Biochemist: What surface does this antibody Fv cover on its target, the Microcin J25-processing protein McjB C-terminal domain-containing protein from unclassified Bacteroidota? Here are the sequences, numbered sequentially along each chain.

Target: MKYAIYKVFKVSPLERNFFFNAFFTSFFIRIKLIFVPFSKYSKKIGTLNVLPEKTIDFDEVLVANIKQAIRRSVKYSLWRNKCLEQSVTAKKMLQKRNVSSTIYFGVRKNDDKLEAHAWVKIGDTFVIGEKNHDAFTVVAFYT

Starting Fv: VH: QVQLQQSGPELVRPGVSVKISCKGSGYTFAYYYIHWVKQSHAESLEWIGVIYPGNGKTNYNQKFKDKATMTVDISSSTAYLELARLTSEDSAIYYCARSISSNLPFEYWGQGTLVTVSS VL: DIVMTQTPKFLLVSAGDKVTITCKASQSVGILLTWYQQKPGQSPKLLIYYAYNRYAGVPDRFTGSGYGTDFTFTISTVQAEDLAVYFCQQGFSGPQTFGGGTKVEIK

Modelled complex:
Amino acid sequence: MKYAIYKVFKVSPLERNFFFNAFFTSFFIRIKLIFVPFSKYSKKIGTLNVLPEKTIDFDEVLVANIKQAIRRSVKYSLWRNKCLEQSVTAKKMLQKRNVSSTIYFGVRKNDDKLEAHAWVKIGDTFVIGEKNHDAFTVVAFYT
Amino acid sequence: QVQLQQSGPELVRPGVSVKISCKGSGYTFAYYYIHWVKQSHAESLEWIGVIYPGNGKTNYNQKFKDKATMTVDISSSTAYLELARLTSEDSAIYYCARSISSNLPFEYWGQGTLVTVSS
Amino acid sequence: DIVMTQTPKFLLVSAGDKVTITCKASQSVGILLTWYQQKPGQSPKLLIYYAYNRYAGVPDRFTGSGYGTDFTFTISTVQAEDLAVYFCQQGFSGPQTFGGGTKVEIK
Repeated sequence: MKYAIYKVFKVSPLERNFFFNAFFTSFFIRIKLIFVPFSKYSKKIGTLNVLPEKTIDFDEVLVANIKQAIRRSVKYSLWRNKCLEQSVTAKKMLQKRNVSSTIYFGVRKNDDKLEAHAWVKIGDTFVIGEKNHDAFTVVAFYT
Repeated sequence: QVQLQQSGPELVRPGVSVKISCKGSGYTFAYYYIHWVKQSHAESLEWIGVIYPGNGKTNYNQKFKDKATMTVDISSSTAYLELARLTSEDSAIYYCARSISSNLPFEYWGQGTLVTVSS
Repeated sequence: DIVMTQTPKFLLVSAGDKVTITCKASQSVGILLTWYQQKPGQSPKLLIYYAYNRYAGVPDRFTGSGYGTDFTFTISTVQAEDLAVYFCQQGFSGPQTFGGGTKVEIK
């Protein structure tokens, strides 16, 4: 923990602020996912099954900072922080900054097991979860 | 503006192959699925298949697996449908269409390409 | 393959009439049902997706409902520009399949 804190203070103040935002946001999201039924919590994520607008102005530096902050926060999380938690974290961080985004939830069947994946886009740009998203069938999305 | 611009009409003889193009513009071509749809008459739409330009992966309707080949050229933002060994039953309008995911609705459609196979 | 049975095949109506089109799937498709409009000489256009959701720019006279196997598309007060063929489509299971279409004509 001291070693992790030391590394965080070696980055710029901006990168450090994004890291702590992602770190604590993912923690509170994990708590909400345990204690709050998803049907109630999902209403705070966005509007169900509304297709996104095709053109969204956004700061690419902001998106890069969010992606990096979430990646770093996963290294130090003591809680479950998988594609679902990371995607909801990204969605919340973007909402806080008034950037419109869409979170997608997909499933696939793999050797009689259902696998789930979540990813987030701003317009054409992936923020979280791009890897292998094309192998999943979208069952819900929130804008 | 998102646009899908298809190649012009084809009039061909039986046994010949034809290759239809669909050029996408106004968006990031690699990140959106391209579907192909056959319309034999006003009340007959058939899904041929889908290709993801980002990795070139395809999923075909088995009905068309020996007839149709879908490819993409990322550098030109163009999808292609090749129809092999044409017969009169292949005469139709062929559409390309774009979707965000393979199972999401087709938001944008090309203008269609008429293929006529003369006997 | 999932068969989409669309009824009726033809409707001749007056402007202002209510139009109702049904689409029945041979197996459940959940809410993964889409409605398209194809005006004469044009490509299909997306109207309603995921059974209920109106695409951006689609007038509110167009509505959809249903779940599983039985779906309904409604034009509350049909207008002259609504002359078209309407198609349902399931996106649940490959191959994706379309209904046989409903031609709507205005007197």

Structural biologist: It covers strands bearing target Y104, F126 and T137 to F141, loops around L51 and D124, and a helical turn at D134. The structures and binding effects here, however believable, are computed and not measured.

Biochemist: What happens with VH Y31F+I100R and VL Y50K?

Structural biologist: VH Y31 rests against target D124 and F126, and VH I100 against P52 and Y104. VL Y50 contacts N49 and F141 and hydrogen-bonds to the V138 backbone. Predicted affinity decreases sharply, and no reliable pose emerges. Putting charges against largely nonpolar surfaces may be costly.

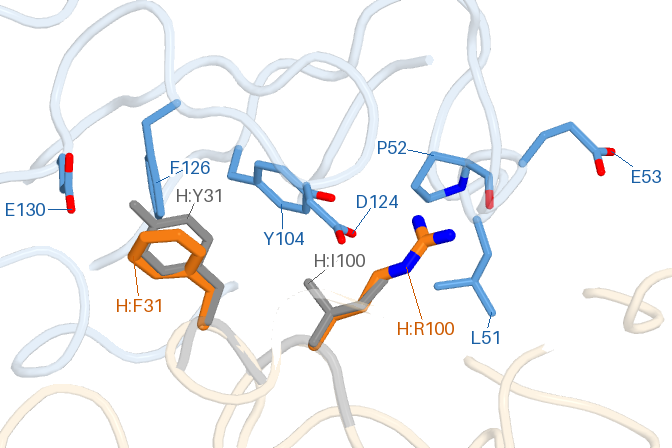
VH Y31F+I100R overlaid on the earlier pose near target P52, Y104, D124 and F126, with old side chains gray, new ones orange and target residues blue. Each close-up shows one of several predicted models, with close polar atoms joined by dashes; the text follows the consensus of the predictions, so the two can differ.

Biochemist: And VH Y33R with VL I31M+Y55K?

Structural biologist: VH Y33 lies against target D134 and hydrogen-bonds to its backbone, VL I31 grazes N49, and VL Y55 covers L51. This ranks far lower, with uncertain placement. Lysine is probably a poor substitute for a ring beside leucine, though any of these changes could contribute.

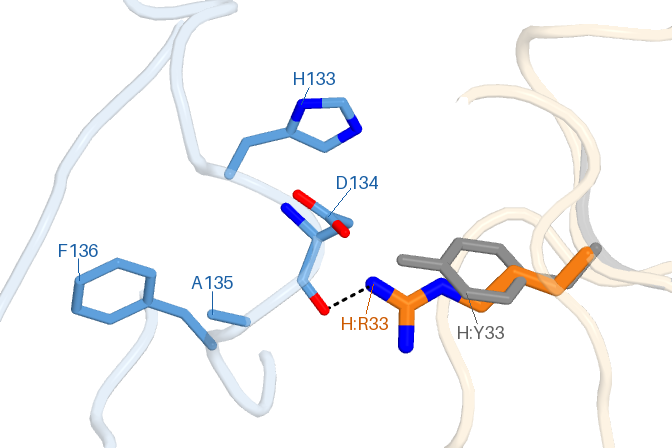
VH Y33R near target H133, D134 and F136.

Biochemist: What about VH Y32Q+N55K and VL Y50N?

Structural biologist: VH Y32 hydrogen-bonds to target D124, VH N55 to D134, and VL Y50 to the V138 backbone. The calculation strongly disfavors the variant and gives no dependable pose. Shorter amides may lack the tyrosines' reach and packing surface.

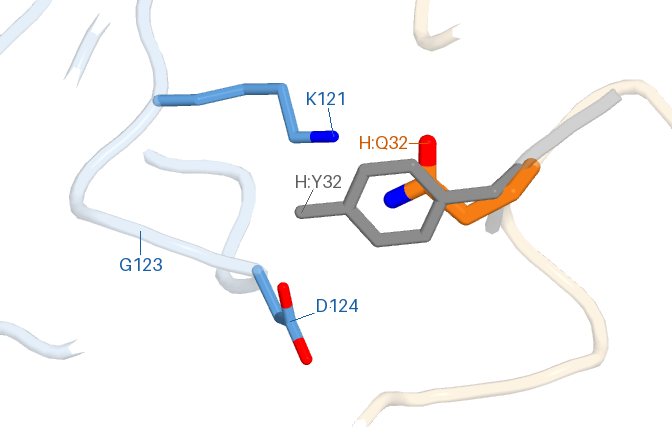
VH Y32Q overlaid on the earlier pose near target K121, G123 and D124.

Biochemist: How does VH Y33E+L104I fare?

Structural biologist: VH Y33 contacts target D134, and VH L104 meets F141. The ranking is essentially unchanged, so the starting design stays. VH I104 touches target Y104, V138 and F141, but VH E33 makes no stable contact, perhaps repelled by D134. Contacts elsewhere with F126, H133 and the L51 backbone disappear, so gains and losses may cancel.

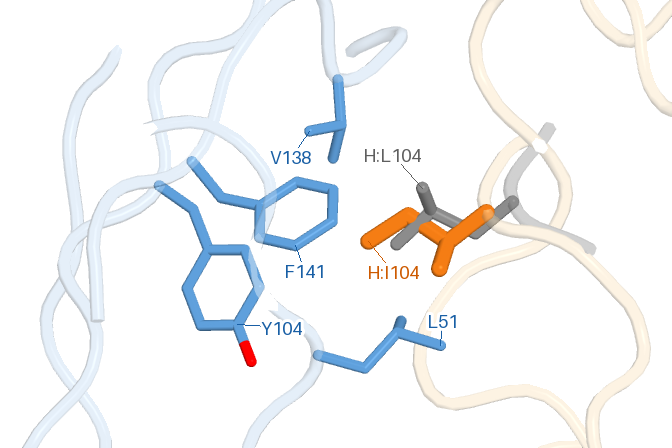
VH L104I among target L51, Y104, V138 and F141.

Biochemist: What does VH Y32F+Y52R+P105A do?

Structural biologist: VH Y32 bonds to target D124, Y52 leans on H133 and D134, and P105 brushes L51. Predicted affinity decreases steeply, leaving the pose unresolved. Phenylalanine lacks the hydroxyl that suits D124, and losing proline could loosen CDR-H3.

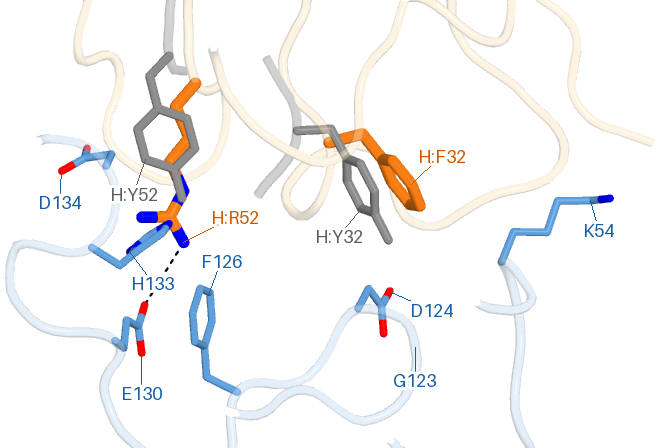
VH Y32F+Y52R near target D124, H133 and D134.

Biochemist: And VH Y33F+E107Q with VL L32F?

Structural biologist: VH Y33 bonds to the target D134 backbone, VH E107 touches L51, and VL L32 has no lasting contact. This ranks higher and becomes the current lead. VH F33 stays against D134 without the hydrogen bond, VH Q107 stays against L51, and VL F32 reaches V139. Added nonpolar contact and a neutral neighbor for L51 may both help.

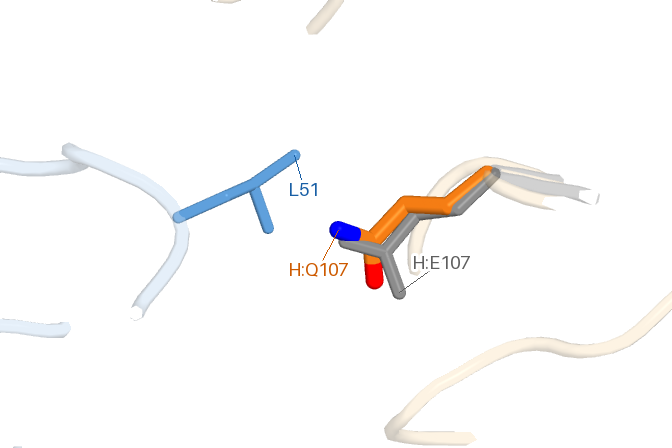
VH E107Q beside target L51.

Biochemist: From there, what about VH F33P+P105L and VL Y49R?

Structural biologist: VH F33 contacts target D134, and VH P105 skims L51. VL Y49, a framework residue, lies against N49 and L51 and hydrogen-bonds to their backbones. The variant ranks far below the current lead and cannot be placed reliably. It removes interface rings and relocates a proline, potentially disturbing both packing and loop shape.

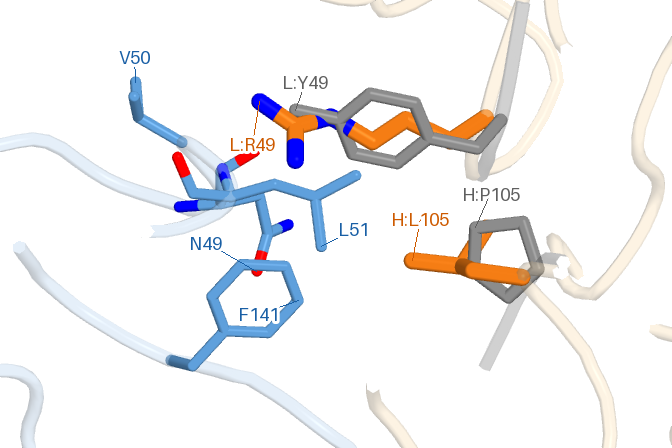
VL Y49R and VH P105L overlaid on the earlier pose near target N49, L51 and F141.

Biochemist: How about VH F33Y+S101P?

Structural biologist: VH F33 sits against target D134, while S101 lightly contacts F136 and V138. The pair is heavily disfavored by the calculation, with no trustworthy pose. Tyrosine merely restores the starting residue, so proline is the likelier cause, perhaps by constraining CDR-H3.

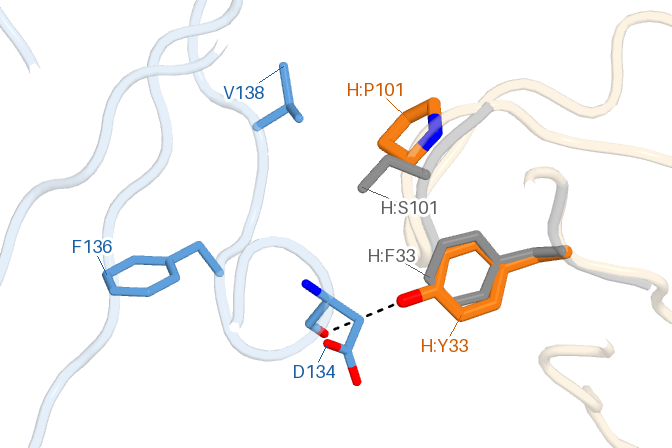
VH F33Y+S101P near target D134, F136 and V138.

Biochemist: And VH Y32I+Y52N?

Structural biologist: VH Y32 hydrogen-bonds to target D124. In the current lead, VH Y52 bonds to H133 and also touches D134. Predicted affinity decreases greatly, and the binding geometry is uncertain. Every replacement tried for VH Y32 accompanies a large drop, which suggests its bond matters, although it never changes alone.

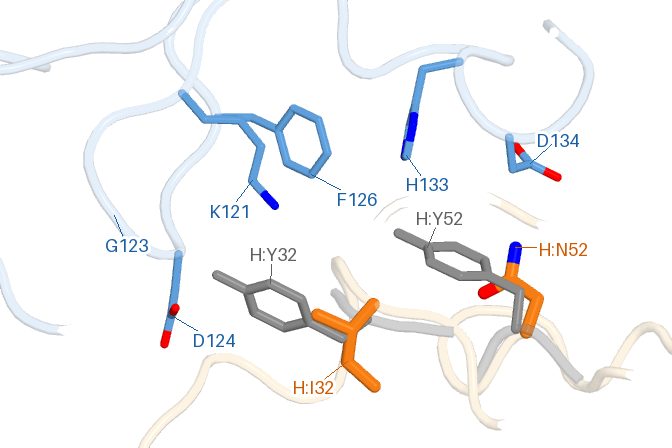
VH Y32I+Y52N overlaid on the earlier pose near target D124, H133 and D134.

Biochemist: What comes of VH N55K+G56S?

Structural biologist: VH N55 hydrogen-bonds to target D134, and G56 makes no regular contact. The calculation favors this pair, making it the current lead. VH K55 lies against D134 and forms a salt bridge, S56 stays clear of the target, and VH N103 loses its packing against V138. Charge pairing is the likely benefit, which hints that the tyrosine changes hurt the earlier N55K variant.

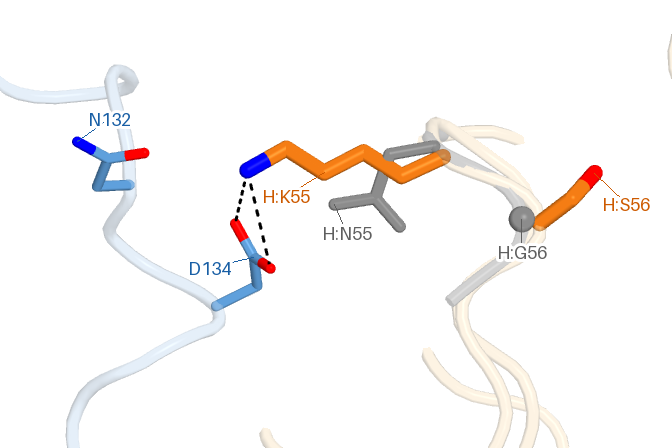
VH N55K+G56S near target N132 and D134.

Biochemist: What about VH Y31H with VL Y49I?

Structural biologist: VH Y31 now touches target F126, and VL Y49 still bonds to the N49 and L51 backbones. This ranks much lower. VH H31 keeps F126 and adds a hydrogen bond to the D124 backbone. VL I49 contacts N49, L51 and F141 but loses the backbone bonds, which nonpolar contact may be unable to replace.

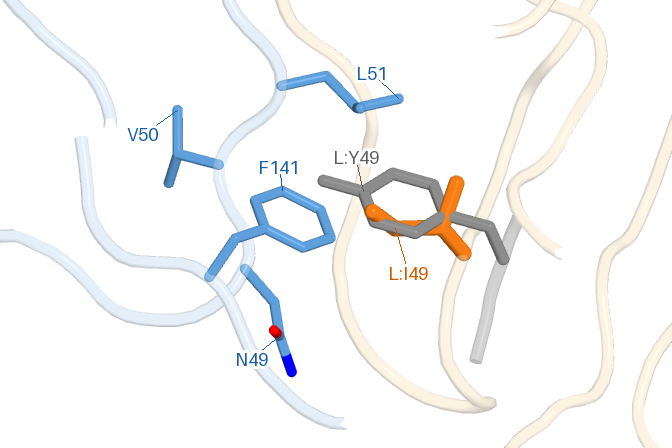
VL Y49I beside target N49, L51 and F141.

Biochemist: And VH S101N with VL G30F+I31Y?

Structural biologist: VH S101 only grazes target F136 and V138, and neither VL residue has a persistent contact. Predicted affinity increases, and this becomes the current lead. VH N101 hydrogen-bonds to the F136 backbone and touches V138, as does VH N103 again. VL Y31 bonds to the V139 backbone, while VL F30 makes no stable contact. Longer polar side chains probably reach backbone groups exposed along this stretch.

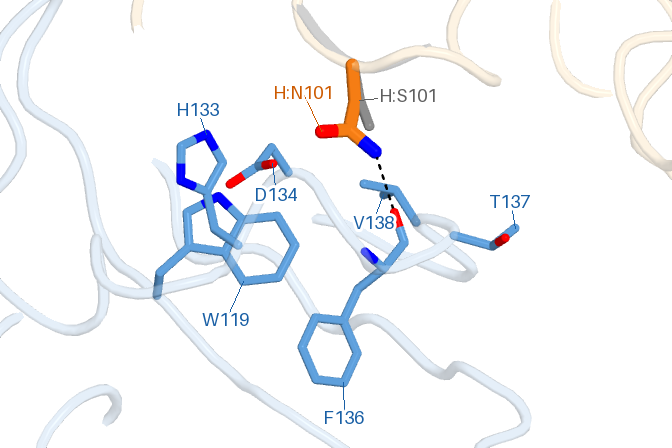
VH S101N near target F136, T137 and V138.

Biochemist: How does VH A30R+Y31I with VL G91S compare?

Structural biologist: VH Y31 touches target F126, while VH A30 and VL G91 have no consistent partner. It ranks higher and takes over as the current lead. VH R30 forms a salt bridge with E130, VH I31 fits against D124 and F126, and VL S91 stays off the target. VH K57 also gains a hydrogen bond to the D134 backbone. Pairing another acid plausibly helps, though no change is isolated.

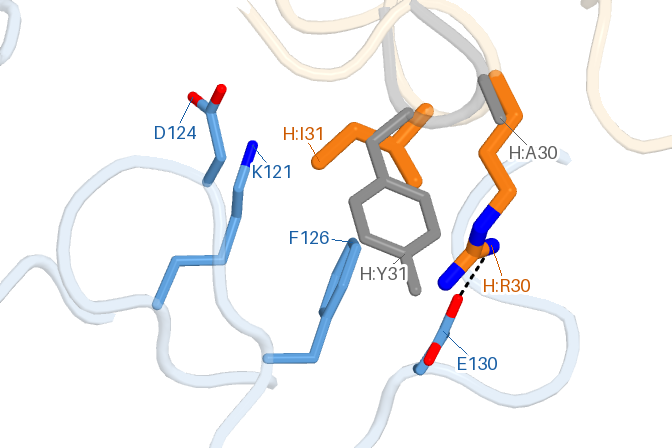
VH A30R+Y31I near target D124, F126 and E130.

Biochemist: And VH Y52H+Y108N with VL N53T?

Structural biologist: VH Y52 rests on target D134, VH Y108 has no steady partner, and VL N53 brushes L48 and N49. Predicted affinity decreases, so the current lead stands. VH H52 keeps D134, VH N108 stays clear, and VL T53 only grazes N49. VL Y50 gains contact with V139, but VH K57 loses its bond to the D134 backbone. These small shifts do not clearly explain the drop.

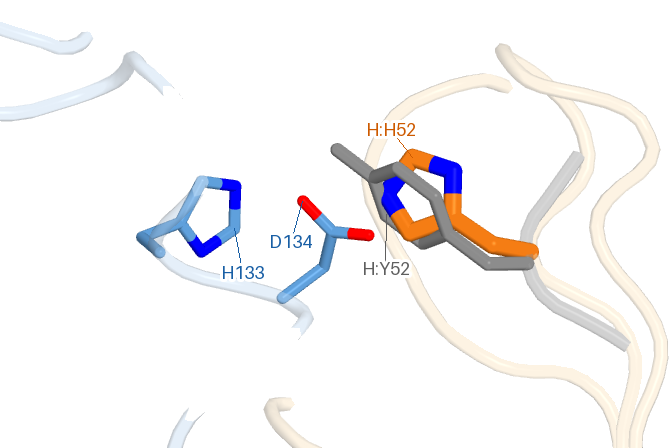
VH Y52H beside target H133 and D134.

Biochemist: Which design is best overall?

Structural biologist: The one carrying VH A30R+Y31I+Y33F+N55K+G56S+S101N+E107Q and VL G30F+I31Y+L32F+G91S. It ranks far higher than the start, and its interface is confidently predicted.

Final Fv: VH: QVQLQQSGPELVRPGVSVKISCKGSGYTFRIYFIHWVKQSHAESLEWIGVIYPGKSKTNYNQKFKDKATMTVDISSSTAYLELARLTSEDSAIYYCARSINSNLPFQYWGQGTLVTVSS VL: DIVMTQTPKFLLVSAGDKVTITCKASQSVFYFLTWYQQKPGQSPKLLIYYAYNRYAGVPDRFTGSGYGTDFTFTISTVQAEDLAVYFCQQSFSGPQTFGGGTKVEIK

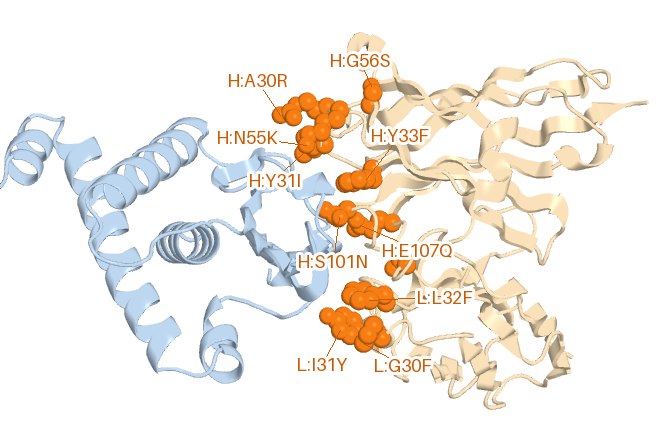
The final complex, with the target pale blue, the binder pale orange and side chains differing from the start as orange spheres.

Biochemist: So what does this target want from a binder?

Structural biologist: The predictions favor positive side chains at two of its acids: VH R30 at E130, and VH K55 and K57 at D134, which VH F33 and Y52 also cover. Target D124 takes hydrogen bonds from VH T28 and Y32.

Nonpolar patches suit hydrophobic partners: VH I31 at target F126, VH I100 at P52 and Y104, VH L104 at V138 and F141, and VL F32 at V139. Target L51 suits uncharged neighbors such as VH Q107 and VL Y55. Exposed backbone suits tyrosines and amides, with VL Y49 bonding to target N49 and L51, VL Y50 and VH N103 to V138, and VL Y31 to V139.

The predictions argue against replacing VH Y32 or Y52 or VL Y49 or Y50, putting charges on nonpolar patches, and adding or removing CDR-H3 prolines. Because the changes come in groups, each preference remains an inference.